Nanobody substitutions against an Arc family DNA-binding protein

The target is an Arc family DNA-binding protein from Stenotrophomonas, possibly a single domain of it.

Target sequence: MTADAPHFKIRLPRTLKAKLDQASRLSGLSITAEIVYRLEDSFASIETKMLEHRFDELDTVNREIDDLQAFIDKGDADKQAIENARTQLQSLQRWHELLIDQVSHLTMEVSKQQEQSPPKRASRK

Starting nanobody, numbered sequentially: DVQLQASGGGSVQAGGSLRLSCVASQNISSFEQLGWYRQVPGSQRERVALIFDDVTFYAGSVEGRFTISRDNAKNSIYLQMNNLKPEDSAVYYCRAVNNRSYWGQGTQVTVSS

Backbone model:
Amino acid sequence: MTADAPHFKIRLPRTLKAKLDQASRLSGLSITAEIVYRLEDSFASIETKMLEHRFDELDTVNREIDDLQAFIDKGDADKQAIENARTQLQSLQRWHELLIDQVSHLTMEVSKQQEQSPPKRASRK
Amino acid sequence: DVQLQASGGGSVQAGGSLRLSCVASQNISSFEQLGWYRQVPGSQRERVALIFDDVTFYAGSVEGRFTISRDNAKNSIYLQMNNLKPEDSAVYYCRAVNNRSYWGQGTQVTVSS
């Protein structure tokens, strides 16, 4: 990322601007710093929610894979049904790989955010 | 096939602690996900805690109270549960995932008020 920070203009509702002014006064941070902090915090929350959805998706795909594998392993369906199930299983396994890649990326982003958590006070043994 | 054996459940009063263990029949370092789920009768299994690529994730209802960990040398996954509440009562299942999902048979946790 470049050190050169882009600029842009936006209009804020008057009540929101007043809340930011008050937050700036209480924190001692500039209005810009308050906005940047809150936007960064919002994206961390969004990434966590996206990750939860991806884990839900993984749970679903994994169940479907398990079901198809059990159907194939039982082996008492006709040959065409088993072949159709093998084809569908291949497609689900490719989807699983794509989901794993997405989760890996999001996990790295969430890991960076966890490094910003306050340290625990409890003693370590 | 991979077999997972969960243990460590039991009855405890609210505010108490339990430690769940799950032993795998093969090396757990080969799995992309390791986790704990729980199920109350009549409901779907709920994701409680998860390890993915050494990063941990928790359901909001247990964050700060539960800690998932693993010990690769012992092929084991743990769930430390502190400050237990009656709503934590459920059957807890460990899970390991690679190209397939493998489940433990479950261990009952009962928290009385």

Every structure and effect described here is a computed prediction, not a measurement.

1. Problem: Is the D53T/S101N mutant predicted to bind more strongly than the starting design? Solution: No, about as well, so the start remains the running best. Binder Asp53 only grazes target Ser104, and binder Ser101 hydrogen-bonds to target Asp66 through its backbone. Neither side chain seems to contribute much, although the mutant cannot be placed reliably.

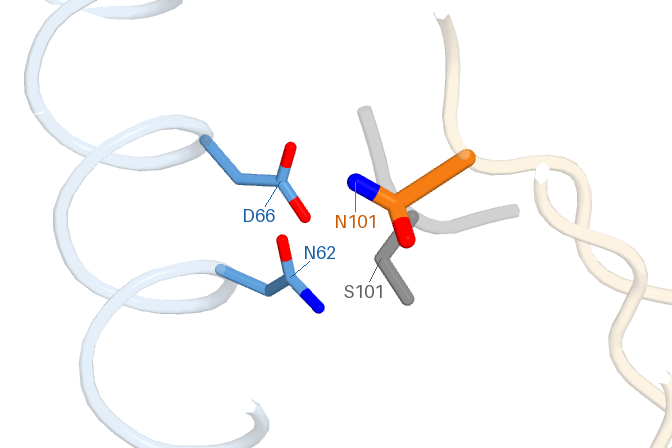
S101N near target Asn62 and Asp66, with the old side chain gray, the new one orange and target residues blue, as in all the close-ups. Throughout, dashed lines are the polar contacts of just the one model drawn; the text counts only contacts that most of the models share.

2. Problem: Keep, cut or indifferent on F57G/R95F? Solution: Cut; predicted binding worsens. Binder Phe57 rests against target Leu51, Phe55, Thr107 and Val110, while binder Arg95 forms a salt bridge with target Asp59. The mutant's pose is uncertain, but it gives up both the ring and the charge, and either could matter.

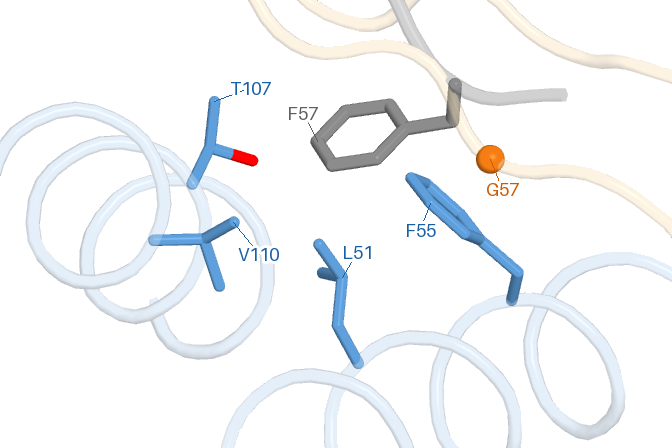
F57G with target Leu51, Phe55, Thr107 and Val110.

3. Problem: Is F57R/Y58T predicted to be the better binder? Solution: No, predicted worse. Binder Tyr58 hardly reaches target Glu52, so the likelier cause is replacing Phe57 with a charged arginine against a largely nonpolar patch. No dependable pose is available to confirm this.

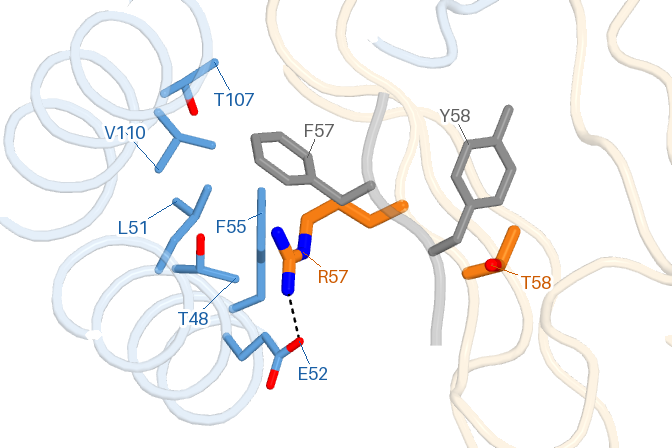
F57R/Y58T with target Leu51, Glu52, Phe55 and nearby residues.

4. Problem: Does E32R/V97Y weaken or strengthen the modelled association? Solution: It strengthens it greatly and becomes the running best. Binder Glu32 lay against target Ile100; arginine keeps that contact and adds salt bridges to target Glu97 and Asp101. Binder Val97 only brushed target Asn62, whereas tyrosine packs against target Ile65 and His96. Matching charge and added surface may both help. The pose also shifts: binder Arg95 gains a hydrogen bond to target Asn62, and binder Tyr37 lets go of target Asp59.

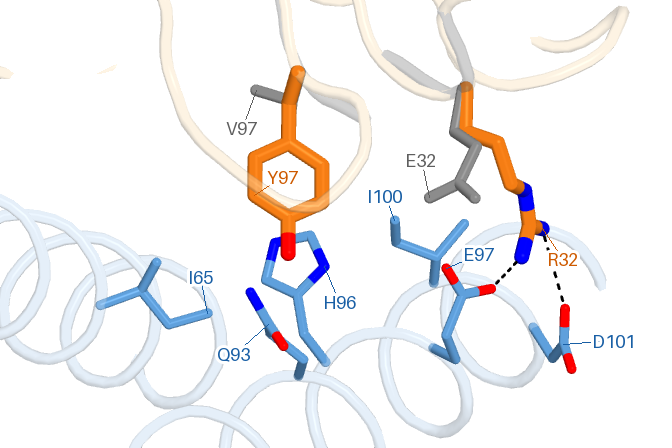
E32R/V97Y with target Ile65, His96, Glu97, Ile100 and Asp101, the old binder laid onto the new pose.

5. Problem: Is R32P/V55D/Y97D expected to keep, gain or lose binding? Solution: It is likely to lose a great deal. Proline cannot make the salt bridges of binder Arg32. Aspartates replace binder Tyr97 and Val55, the latter a contact for target Thr107 and Met108, probably putting charge where packing is preferred. With no trustworthy pose, the blame cannot be divided.

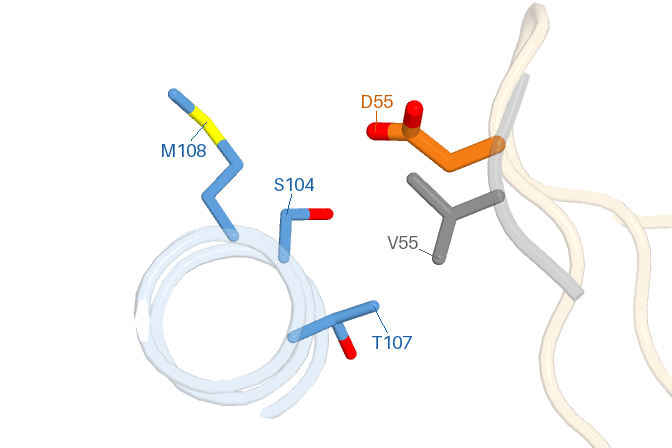
V55D with target Ser104, Thr107 and Met108.

6. Problem: Is Q33K/Y97F likely to make the binder stickier? Solution: No, likely far less sticky. Binder Gln33 lightly touches target Leu58, Asn62, His96 and Ile100, a setting that may not suit a positive charge. Phenylalanine keeps the ring of binder Tyr97 and drops only its hydroxyl. The mutant has no reliable pose, and the old contacts do not explain so large a fall.

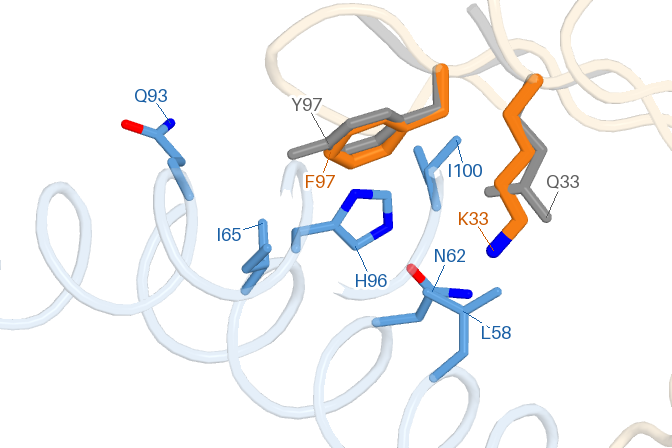
Q33K/Y97F with target Asn62, Ile65, His96 and neighbors, the mutant laid onto the earlier design's pose.

7. Problem: Is the Q33E/F52L/N98D mutant a stronger binder in the model? Solution: Yes, stronger, and it is the new running best. Binder Glu33 turns glutamine's glancing contacts into hydrogen bonds with target Asn62 and His96, a plausible source of the gain. Binder Leu52 retains target Phe55 and Val103 but gives up phenylalanine's reach to Ser104 and Thr107. Binder position 98 has no lasting contact before or after, and binder Arg47 loses its salt bridge to target Asp56.

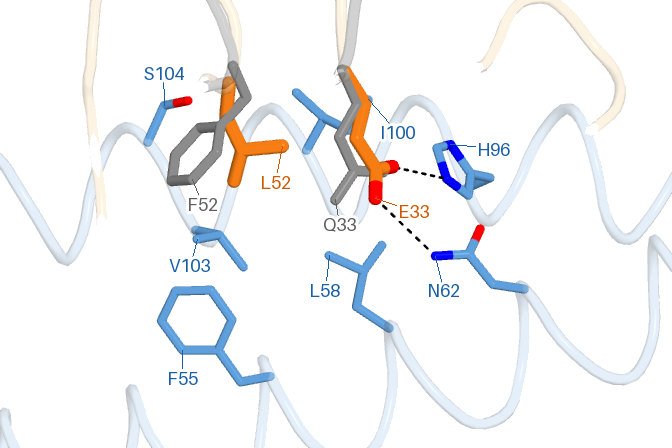
Q33E/F52L with target Phe55, Asn62, His96, Val103 and neighbors.

8. Problem: What is the call on R95P/Y97L: keep, cut or indifferent? Solution: Cut; predicted binding worsens sharply. Proline loses the hydrogen bond and packing of binder Arg95 with target Asn62, and may distort the base of CDR3. Leucine only skims target Asn62 and His96, where binder Tyr97 sat against Ile65 and His96. Both losses may count.

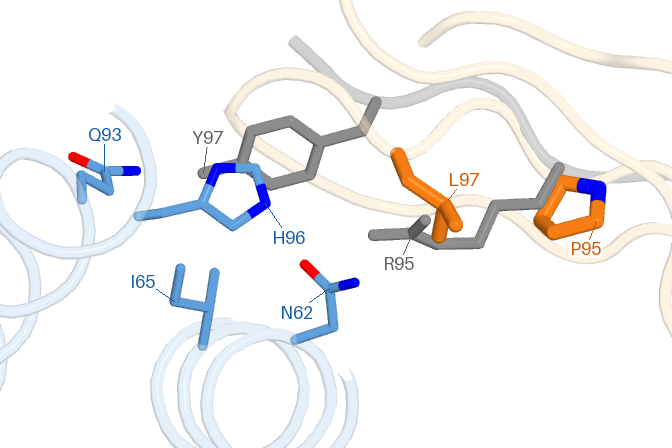
R95P/Y97L with target Asn62, Ile65, Gln93 and His96.

9. Problem: Is L50A/S101N predicted to improve on the running best? Solution: No, predicted worse. Binder Asn101 keeps serine's hydrogen bond to target Asp66 and adds one to the backbone of target Asn62, while binder Trp103 also bonds to Asp66. Alanine, however, loses the packing of binder Leu50 against target Phe55, which apparently outweighs the polar gains.

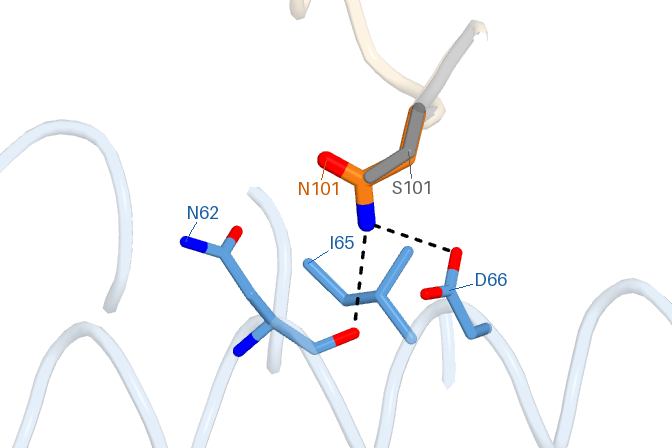
S101N with target Asn62, Ile65 and Asp66.

10. Problem: Does E33R/L52Y/S101K strengthen or weaken the predicted association? Solution: It weakens it severely. The binder adopts a different pose, with its Arg33 pairing with target Glu52 and its Tyr52 hydrogen-bonding around target Asp59 and Asn62. Binder Lys101 merely brushes target Leu29 and Tyr37. The original bonds from binder Glu33 and Ser101 are gone, and the new contacts do not appear to compensate.

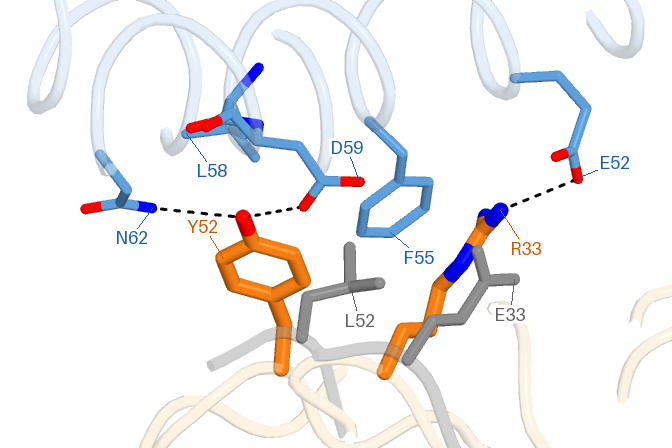
E33R/L52Y with target Glu52, Phe55, Asp59 and Asn62, the old binder laid onto the new pose.

11. Problem: Should E33D/D53E be expected to keep, gain or lose binding? Solution: It is likely to keep it, and the running best stands. The shorter binder Asp33 still bonds to target His96 but misses Asn62. Binder Asp53 sat close to the like-charged target Asp101, whereas glutamate just grazes target Ile100 and Ser104. A lost bond and eased repulsion may cancel.

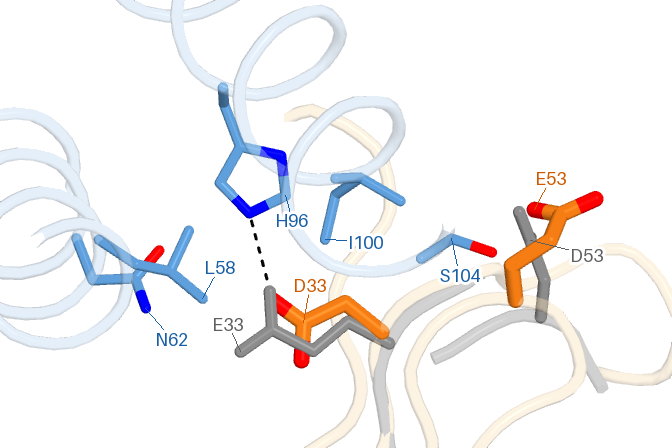
E33D/D53E with target Asn62, His96, Ile100 and Ser104.

12. Problem: Is R32K/L52F/F57L likely to be stickier toward the target? Solution: No, likely unchanged, so it is not carried forward. Binder Lys32 pairs with target Glu97, where arginine in the running best engages Asp101 and Ile100. Binder Phe52 trades target Phe55 for Ile100 while keeping Val103, and binder Leu57 holds target Phe55 and Val103 but not Thr107. Preserving charge and hydrophobic character seems sufficient here.

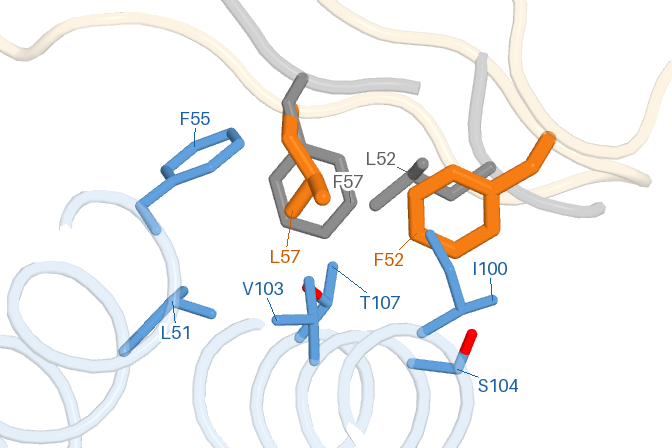
L52F/F57L with target Phe55, Ile100, Val103 and neighbors.

13. Problem: Is the R32S/L52F/F57L mutant predicted to be a stronger binder? Solution: No, a weaker one. Binder Phe52 and Leu57 still pack, but Ser32 makes no steady contact, and the links from binder Glu33 to target Asn62 and binder Leu50 to target Phe55 lapse. Only position 32 differs from the previous mutant, which points to the value of a long, positive side chain there.

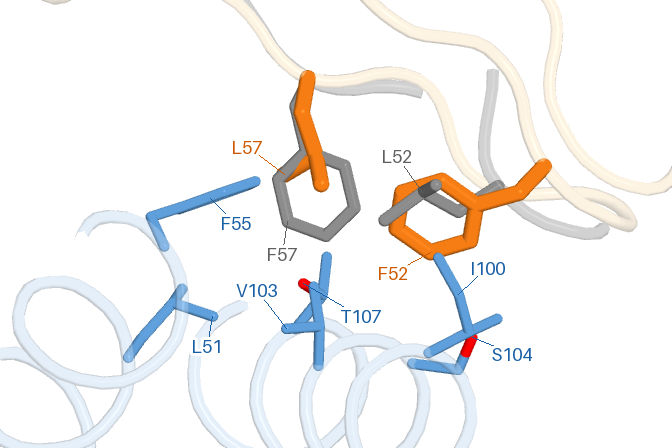
L52F/F57L with target Phe55, Val103, Ser104, Thr107 and neighbors.

14. Problem: Keep, cut or indifferent on L50K/R95Q? Solution: Keep; predicted binding improves, making this the running best. Binder Lys50 packs against target Phe55 as leucine did, presumably through its hydrocarbon stem. Binder Gln95 gives up arginine's hydrogen bond and only grazes target Asn62. Elsewhere, binder Tyr37 regains its bond to target Asp59 and binder Glu33 settles against target Leu58, though binder Ser101 loses a bond to target Asp66. The gain may come from this resettling, and neither substitution can be credited alone.

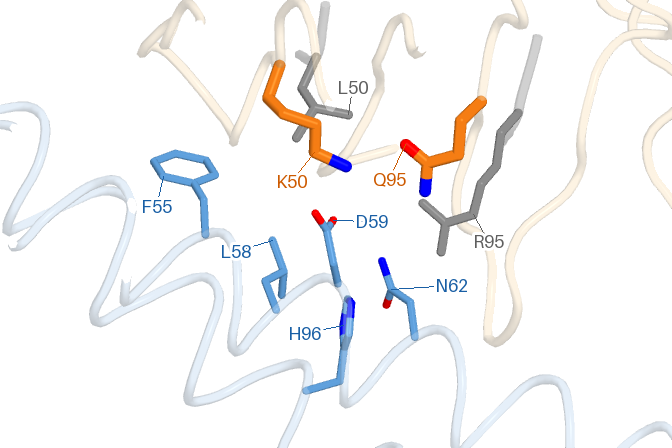
L50K/R95Q with target Phe55, Leu58, Asp59 and Asn62.

15. Problem: Is F57I/S101A predicted to be the better binder? Solution: No, predicted much worse. Binder Phe57 covers target Leu51, Glu52 and Phe55, but isoleucine reaches only Phe55. Alanine loses the backbone bond from binder Ser101 to target Asp66. Binder Arg100 picks up a salt bridge to Asp66, while binder Arg47 loses its bond to the backbone of target Glu52. Since leucine was tolerated at binder position 57, isoleucine's branching or the accompanying alanine may be responsible.

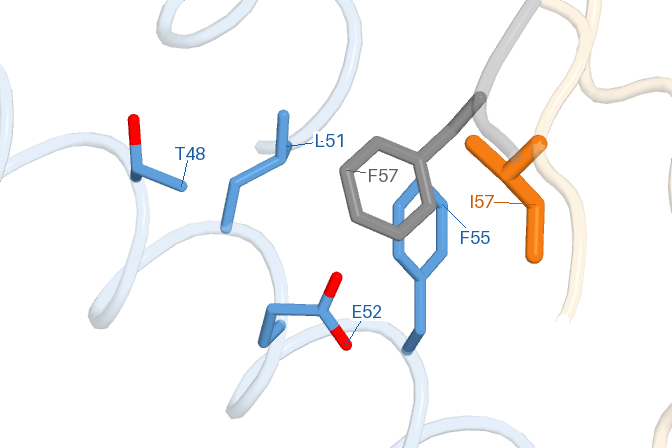
F57I with target Thr48, Leu51, Glu52 and Phe55.

16. Problem: Does V55E/F57W weaken or strengthen the modelled association? Solution: It does neither, leaving the running best in place. Binder Trp57 preserves phenylalanine's packing against target Leu51 and Phe55, though not Glu52. Binder Glu55 keeps valine's contacts with target Thr107 and Met108 but not Ser104. Negative charge is thus tolerable at this position, at least on a longer side chain.

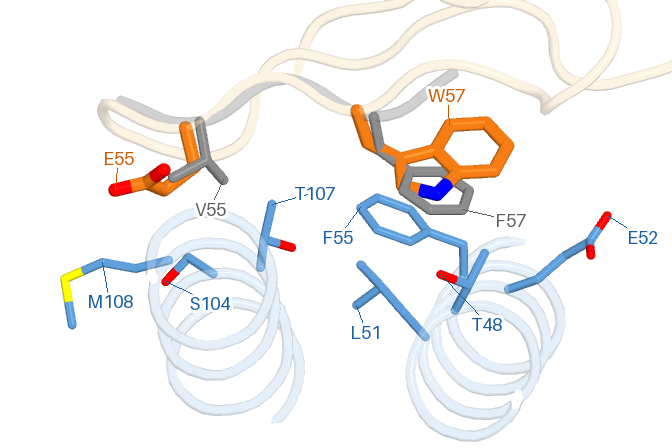
V55E/F57W with target Leu51, Phe55, Thr107, Met108 and neighbors.

17. Problem: Is R32I/L52F/N99Y expected to keep, gain or lose binding? Solution: It is likely to lose binding. Binder Ile32 packs against target His96 and Ile100 but cannot pair with Glu97 and Asp101. Binder Phe52 trades target Leu58 for Ser104. Binder Tyr99 replaces asparagine's backbone bond to target Gln93 with packing against Ile65, Gln93 and His96, while binder Tyr97 leaves Ile65. Extra nonpolar contact apparently cannot replace the lost polar bonds.

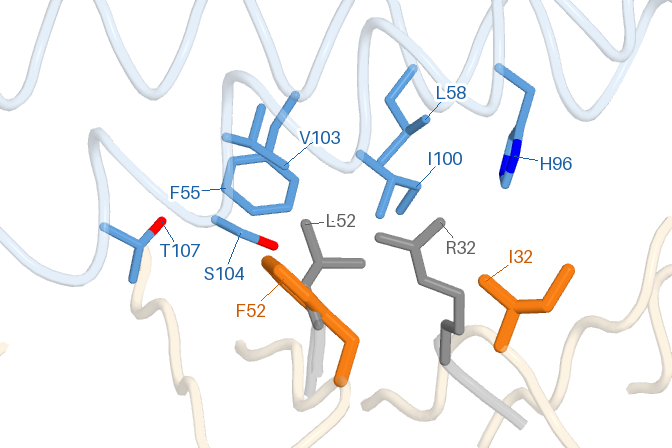
R32I/L52F with target Phe55, His96, Ile100, Val103 and neighbors.

The best design overall is mutant 14, which carries E32R/Q33E/L50K/F52L/R95Q/V97Y/N98D. It is predicted to bind far better than the start, with a confidently modelled interface.

Final sequence: DVQLQASGGGSVQAGGSLRLSCVASQNISSFRELGWYRQVPGSQRERVAKILDDVTFYAGSVEGRFTISRDNAKNSIYLQMNNLKPEDSAVYYCQAYDNRSYWGQGTQVTVSS

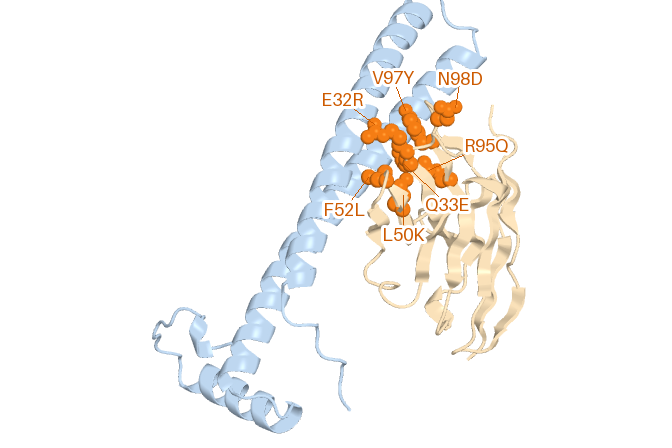
The final complex, with the target pale blue, the binder pale orange and side chains that differ from the start as orange spheres.

Against this helical surface, the predictions favor arginine or lysine at binder position 32, facing target Glu97 and Asp101, and an acidic residue at binder 33, bonding to target His96 and, with glutamate, Asn62. They favor tyrosine at binder 97, against target Ile65 and His96. Target Phe55 is best surrounded by substantial side chains: lysine or leucine at binder 50, leucine or phenylalanine at 52, and phenylalanine, tryptophan or leucine at 57. Binder Tyr37 and Arg47, never substituted, engage target Asp59, while binder Ser101 holds target Asp66.

The predictions disfavor losing the positive charge at binder 32, placing one at 33, replacing Tyr97, shrinking 50 to alanine, and using glycine, arginine or isoleucine at 57. Proline at binder 32 or 95 also appears only in poorly performing mutants. Because the substitutions came in groups, most of these preferences remain inferences, with the one at position 32 the best supported.